# Reshaping a minibinder against PCNA-interacting partner

The target was PCNA-interacting partner from Annelida, possibly a single domain of it: LKLYAEQLILSYLELLVNSRNELSLATVINVPDRDIDHQSFTHIKHEAAKRNLSIYQTILSFITRIRLGGKSYAPPSDNPLTNHIKGLSEFVDVLNKLHSILEE

The starting minibinder had 91 residues: MEISEETLDRELFYLFVAAFLEVVEEAGRRRGDPEIQEHVRVFRALVYRILRRIGESNPRLRRAFEALKRFIEAPSEGNERRFRRAEAALV

Folding the sequences together gives this model.
């Protein structure tokens, strides 16, 4: 089927199989809306390219550093991910939950 | 920032229910196509696996999932209304 909501679910599932699938990641990163518009996503892609990492690994590394850094950690103001900490954290949490459910 | 487990489970519920209802509605329009009906059957199993799992730790989600199943298995205005009320209670 070519149904929009079905394709979203299949894209989420593809990311669980291959987190380097950047088309799937682009499809679902702002669904539900996480305040990550097209321009912001483009900046995040550029940041991943600078680091020579997949988009997902760049996001995961960023969110992990923030969570381990505690209250005293101030994320870099020049990192395009800094304006999207809440949305990116939610995205990571959704994927982790799906991993947990489906690996049982 | 961390999302509560309940909020995360509720977001997953909404996501998978929306996709499932869209698929079921389209399959109803193609009732005579066995390939479409098999696709729906496989997709339902996936959706039910997810919804059952998140319902194990949240009674409101469990009730909403059970109401969804009744609505899907025996479509009626009454069962749809009961599902929508259970879904609204998740807020």
């Amino acid at each position: 089927l070519k149904l929009y909501a079905e394709q979203l679910i299949l894209s989420y599932l593809e990311l669980l199989v291959n987190s380097r699938n950047e088309l799937s990641l682009a499809t679902v990163i702002n669904v539900p809306d996480r305040d990550i518009d097209h321009q912001s996503f483009t900046h995040i892609k550029h940041e991943a390219a600078k680091r020579n990492l997949s988009i997902y690994q760049t996001i995961l590394s960023f969110i992990t550093r923030i969570r381990l850094g505690g209250k005293s950690y101030a994320p870099p103001s020049d990192n395009p991910l800094t304006n999207h900490i809440k949305g990116l954290s939610e995205f990571v949490d959704v994927l982790n939950k799906l991993h947990s459910i489906l690996e049982e | 920032m961390e999302i509560s487990e309940e909020t995360l489970d509720r977001e997953l519920f909404y996501l998978f229910v929306a996709a499932f209802l869209e698929v079921v509605e389209e399959a109803g329009r193609r009732r005579g196509d066995p390939e479409i009906q098999e696709h729906v059957r496989v997709f339902r199993a996936l959706v039910y696996r997810i919804l059952r799992r998140i319902g194990e730790s949240n009674p409101r989600l469990r009730r909403a999932f059970e109401a969804l199943k009744r609505f899907i298995e025996a479509p009626s205005e009454g069962n749809e209304r009961r599902f929508r009320r259970a879904e609204a209670a998740l807020v």

The site comprised helical target residues from A5 to L13 and from S89 to L102, along with R67 and loop residues including L1, L3, P32 and E104. The binder faced it with an N-terminal loop and helices 1 and 2. Every structure and binding outcome here was computed, not measured. Each mutant was built on the best design so far, called the template, and compared with it.

## Helix 2 and the N-terminal end

The first mutant combined L46W and I50Y in helix 2. Binder L46 had only grazed target I9, L13 and L102, while I50 lay against target I101 and L102. The predicted outcome was a decline in binding. W46 rested on target L102, and Y50 reached L13, L98 and I101, hydrogen bonding to the L98 backbone. Despite these contacts, the rings may have crowded this hydrophobic patch.

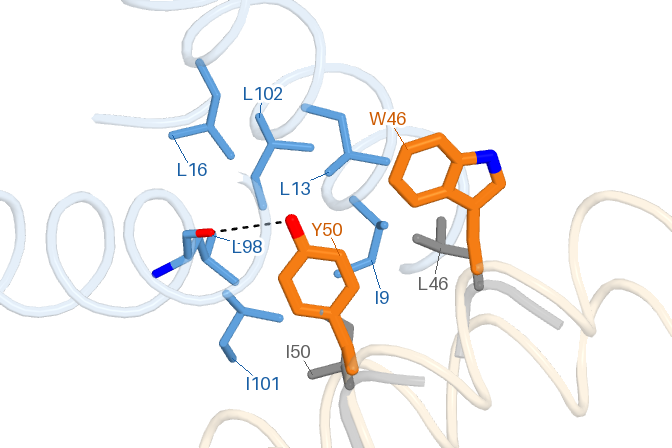
Binder edits I50Y and L46W near target L13, L98, I101 and L102, with old side chains gray, new ones orange and target residues blue. Here and below, any dashes link polar atoms that lie close in one sampled model; the text follows the consensus of the predictions, so the two can differ.

Next came I3M in the loop and E11T in helix 1. Binder I3 had leaned on target E90, and E11 had placed its own negative charge near that same glutamate. The pair was predicted to make the binder more potent. M3 kept the E90 contact and added a backbone hydrogen bond to target D93, while T11 met target P32. Relief of charge repulsion plausibly helped, though neither edit was tested alone. This mutant became the template.

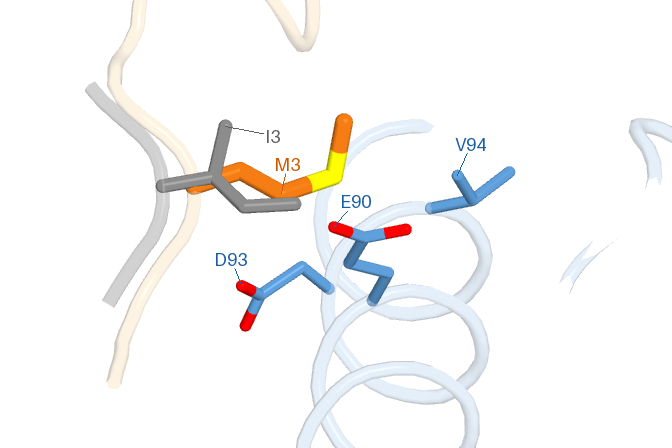
Binder edit I3M beside target E90, D93 and V94.

## Along helix 1 and across to helix 2

E22P replaced a binder glutamate that touched target L3 and A5 and hydrogen bonded to the backbone of Y4, A5 and E6. This variant was predicted to bind far less tightly, and no reliable complex emerged. Proline cannot make those side-chain bonds and probably also strained helix 1.

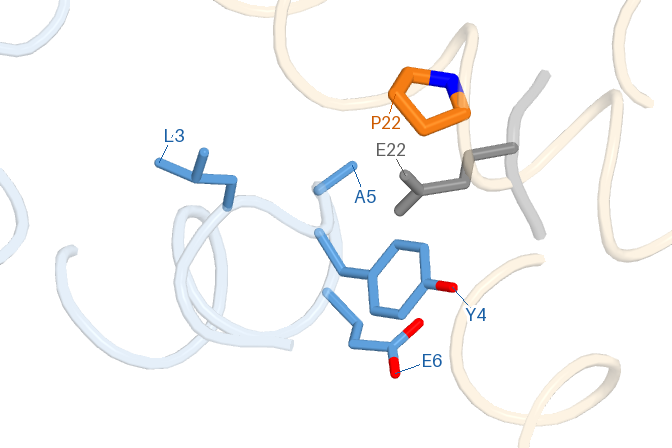
Binder edit E22P beside target L3, Y4, A5 and E6.

F16W and L46Y changed binder F16, which sat against target I9 and L98, and L46, which now touched target L13. Together they compromised the modelled affinity. W16 reached the same partners as the phenylalanine, and Y46 held no lasting contact. The added bulk apparently bought nothing.

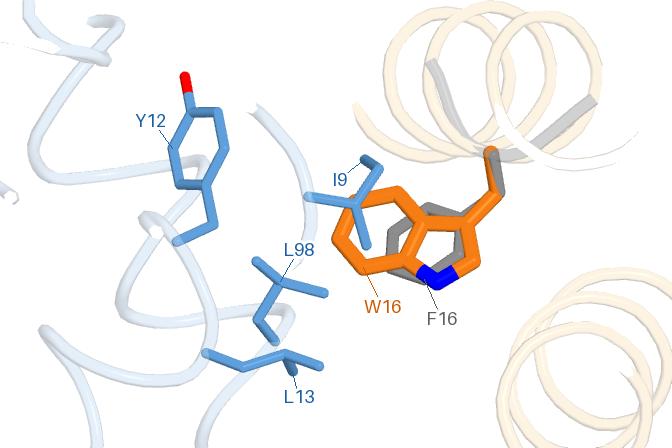
Binder edit F16W among target I9, Y12, L13 and L98.

E2A and L15R altered the binder's loop residue against target R67 and its helix 1 residue against target P32. The computed result was a steep decline. A2 only brushed the target. R15 retained P32 and hydrogen bonded to target Y12, but came close to target R34. Repulsion between the arginines, removal of an acid beside R67, or both could have been responsible.

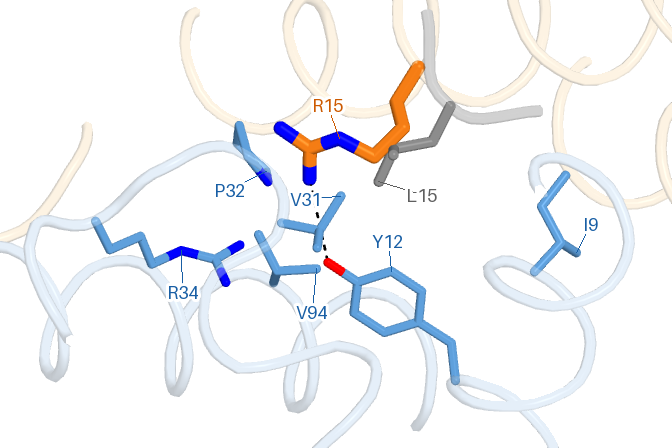
Binder edit L15R near target Y12, P32 and R34.

Another mutant paired L15F, again at target P32, with R53F in helix 2, where the arginine had touched target I101 and formed a salt bridge with E104. It was predicted to be much less potent. F15 spread across target L8, Y12 and P32, while F53 kept only I101. The lost salt bridge may have mattered, as may the ring at 15, since binder T11 also lost P32.

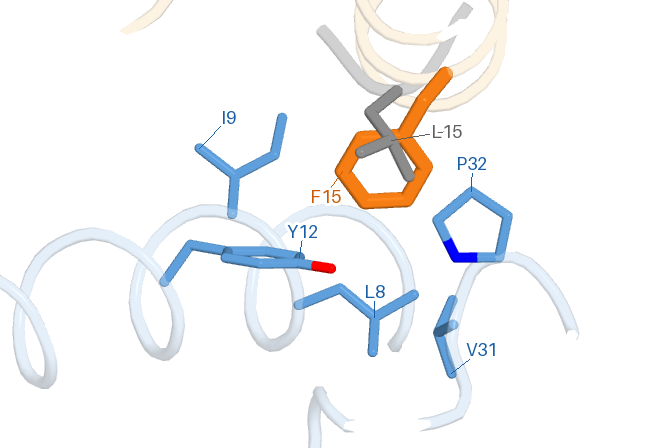
Binder edit L15F near target L8, Y12 and P32.

L8H and L12M came together in helix 1. Binder L8 had rested on target D93 and V94, and L12 on target K97 and L98. The variant was expected to bind far more weakly and could not be placed with confidence. A polar histidine and a flexible methionine perhaps covered this helical surface less well than the leucines.

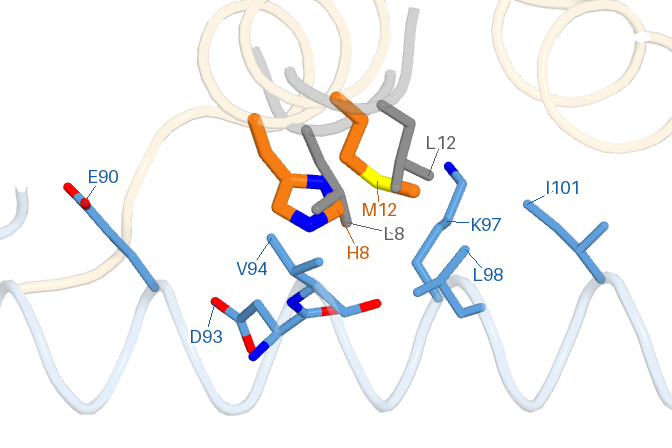
Binder edits L8H and L12M facing target D93, V94, K97 and L98.

## The rim of the site

T11N and R49I affected opposite edges. Binder T11 had touched target P32, and R49 had lain against target L102, hydrogen bonding to its backbone. Predicted affinity was reduced. Neither new residue kept a stable contact. Isoleucine has no side-chain donor for that backbone bond, which may explain part of the loss.

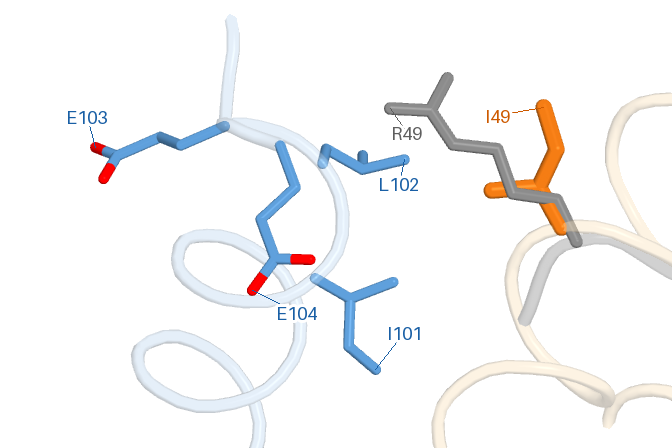
Binder edit R49I near target I101, L102 and E104.

H39W changed a helix 2 histidine that touched target L1 and hydrogen bonded to target E6. The modelled outcome was a decline. W39 lay against target L1, E6 and L10 without that bond, and binder T11 and L15 both lost target P32. The acidic E6 seemed to prefer a polar partner to a broad ring.

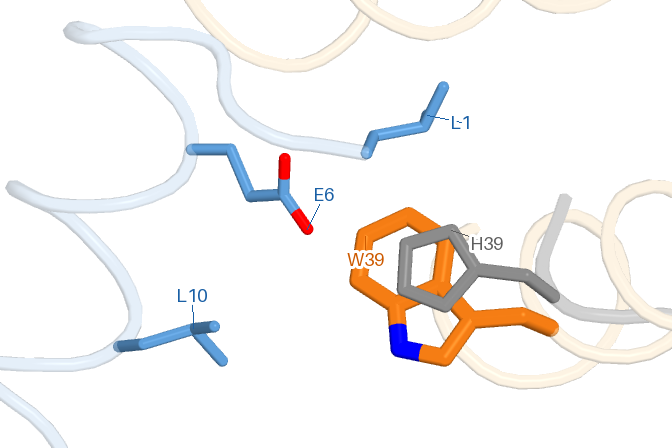
Binder edit H39W beside target L1, E6 and L10.

## Around the target's N-terminal helix

E22P returned with I50L. Binder E22 had bonded to the target backbone from Y4 to E6, and I50 had contacted target I101 and L102. The pair was predicted to leave the binder far less potent, with no dependable placement. Proline alone had already done the same, so little could be learned about L50.

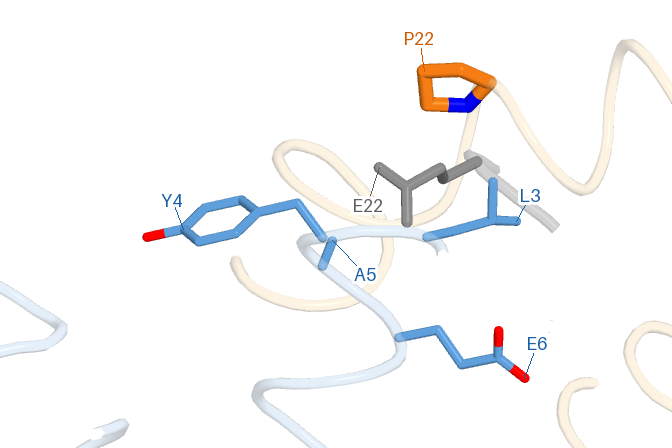
Binder edit E22P, with the variant laid onto the template's pose, beside target L3, Y4, A5 and E6.

M1D and E22M changed the same glutamate and the binder's first residue, whose backbone hydrogen bonded to target S89. This variant was predicted to bind much less tightly. D1 had no persistent partner, and M22 merely touched target A5. Methionine suits helices, so the loss suggested that the glutamate's hydrogen bonding mattered, although M1D could have contributed.

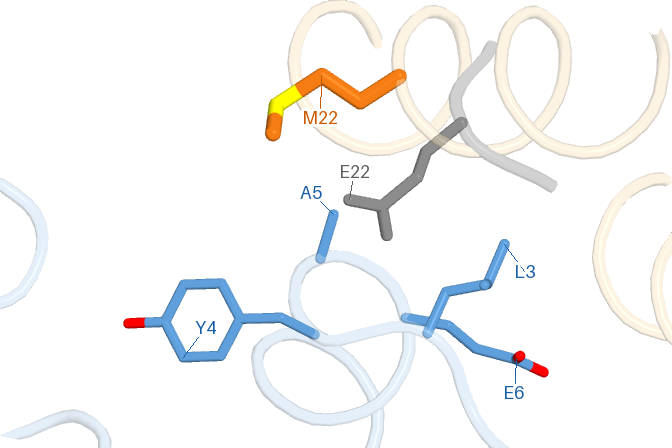
Binder edit E22M beside target L3, Y4, A5 and E6.

V23I added one carbon to a helix 1 residue that touched target L1, L3 and E6. The computed affinity was greatly improved. I23 settled against target A5 and E6, while binder F43 gained target L10, L46 gained L102, and L15 gained Y12. Some contacts disappeared, including the bond from binder E22 to the target A5 backbone. The slightly longer branch probably seated both helices better. This mutant became the template.

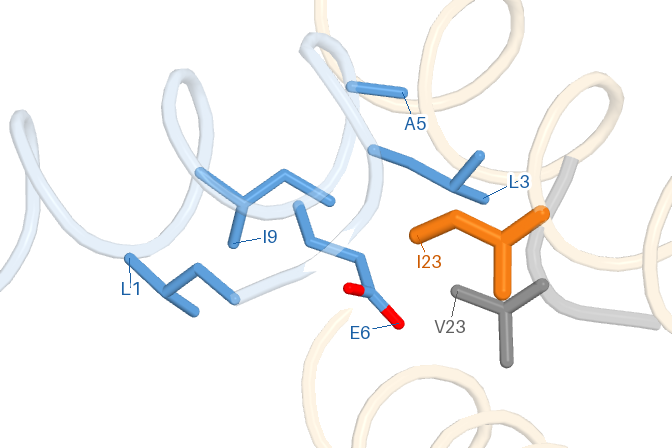
Binder edit V23I near target L1, L3, A5, E6 and I9.

## The hydrophobic center and its borders

F43L shrank a helix 2 residue that covered target E6, I9 and L10. The predicted outcome was weaker binding. L43 scarcely reached those residues, suggesting that the ring was needed to span the gap.

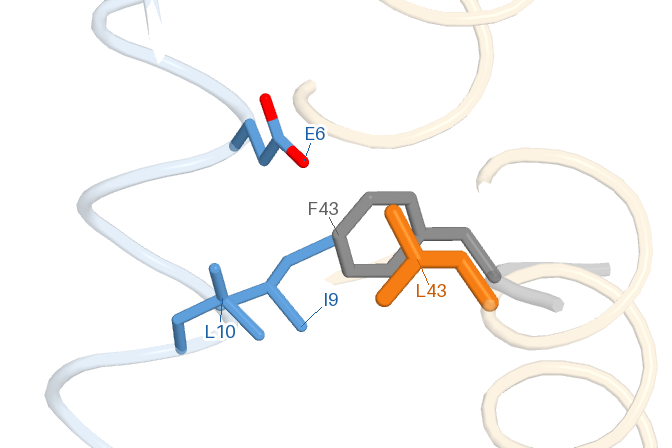
Binder edit F43L facing target E6, I9 and L10.

A19E and I50F enlarged binder A19, which sat against target A5 and I9, and I50, now against target L98 and I101. They were predicted to make the binder far less potent, and the complex was not reliably modelled. Burying a charge in an alanine-sized space was a likely cause, though the ring at 50 may also have clashed.

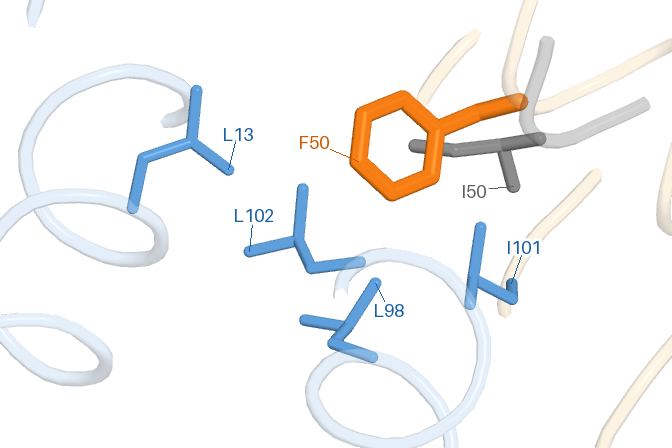
Binder edit I50F among target L13, L98, I101 and L102.

H39R and L46I both lay in helix 2. Binder H39 had hydrogen bonded to target E6, and L46 had touched target L13 and L102. The variant was predicted to bind more tightly. R39 formed a salt bridge with target E6 and a hydrogen bond to the L1 backbone, while I46 kept only L13. Charge pairing was the more evident explanation, but the edits were not separated. This mutant became the template.

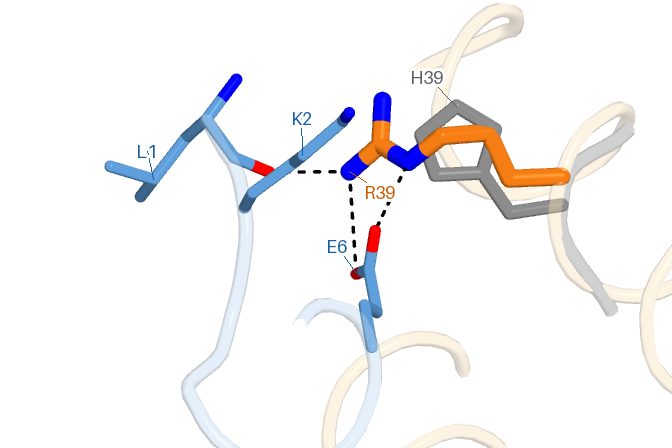
Binder edit H39R beside target L1, K2 and E6.

L21Y changed a helix 1 residue with no regular target contact. Modelled affinity fell sharply. Y21 also stayed clear of the target, while binder I23 traded target A5 for L3. The contacts did not explain so large a loss.

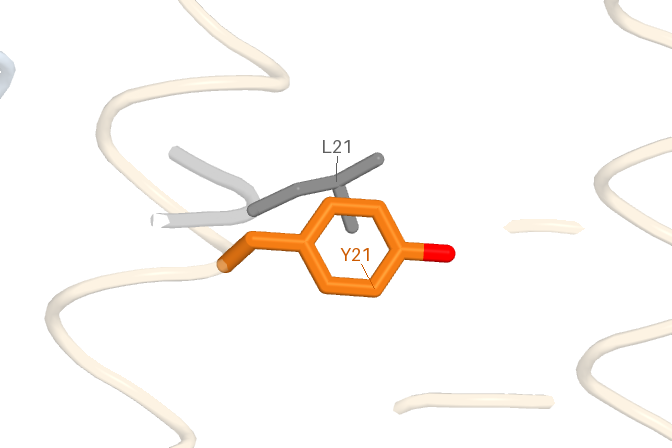
Binder edit L21Y, with no target residue close enough to be drawn.

## What the target wants

The best design carried I3M, E11T, V23I, H39R and L46I. It had a confidently modelled interface and was predicted to bind far better than the start: MEMSEETLDRTLFYLFVAAFLEIVEEAGRRRGDPEIQERVRVFRAIVYRILRRIGESNPRLRRAFEALKRFIEAPSEGNERRFRRAEAALV

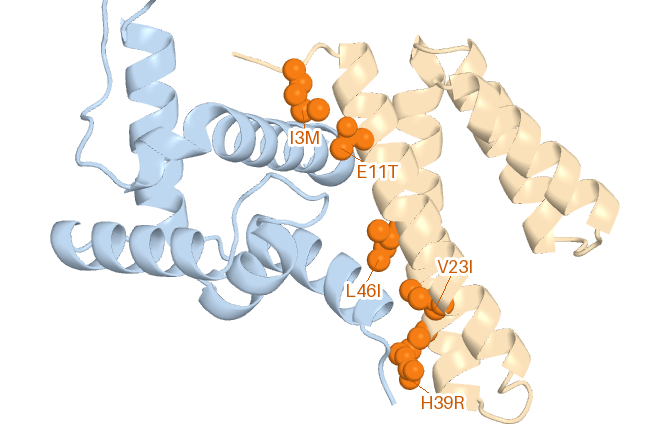
The final complex, with the target pale blue, the binder pale orange and side chains that differ from the start as orange spheres.

The predictions favored a closely fitted hydrophobic center. Binder L8, L12, F16, I46 and I50 covered target V94, L98, I101, I9 and L13, with a small A19 against target A5 and I9 and a leucine at 15 against Y12 and P32. The clearest evidence, from single edits, supported isoleucine at binder position 23 and phenylalanine at 43.

Around that center, the predictions favored complementary polar groups: binder R39 at target E6, E2 at R67, R49 at the L102 backbone, and a neutral residue at 11. Binder E5 and D9 paired with target K97 but were never varied. Glutamate remained the choice at binder position 22, although its backbone bonds were not evident in the final model.

The predictions argued against proline at binder position 22, tryptophan at 39 and tyrosine at 21. Less certainly, because the edits came in pairs, they disfavored larger aromatics at 15, 16, 46 and 50, a charge at 15 or 19, and giving up the arginines at 49 and 53.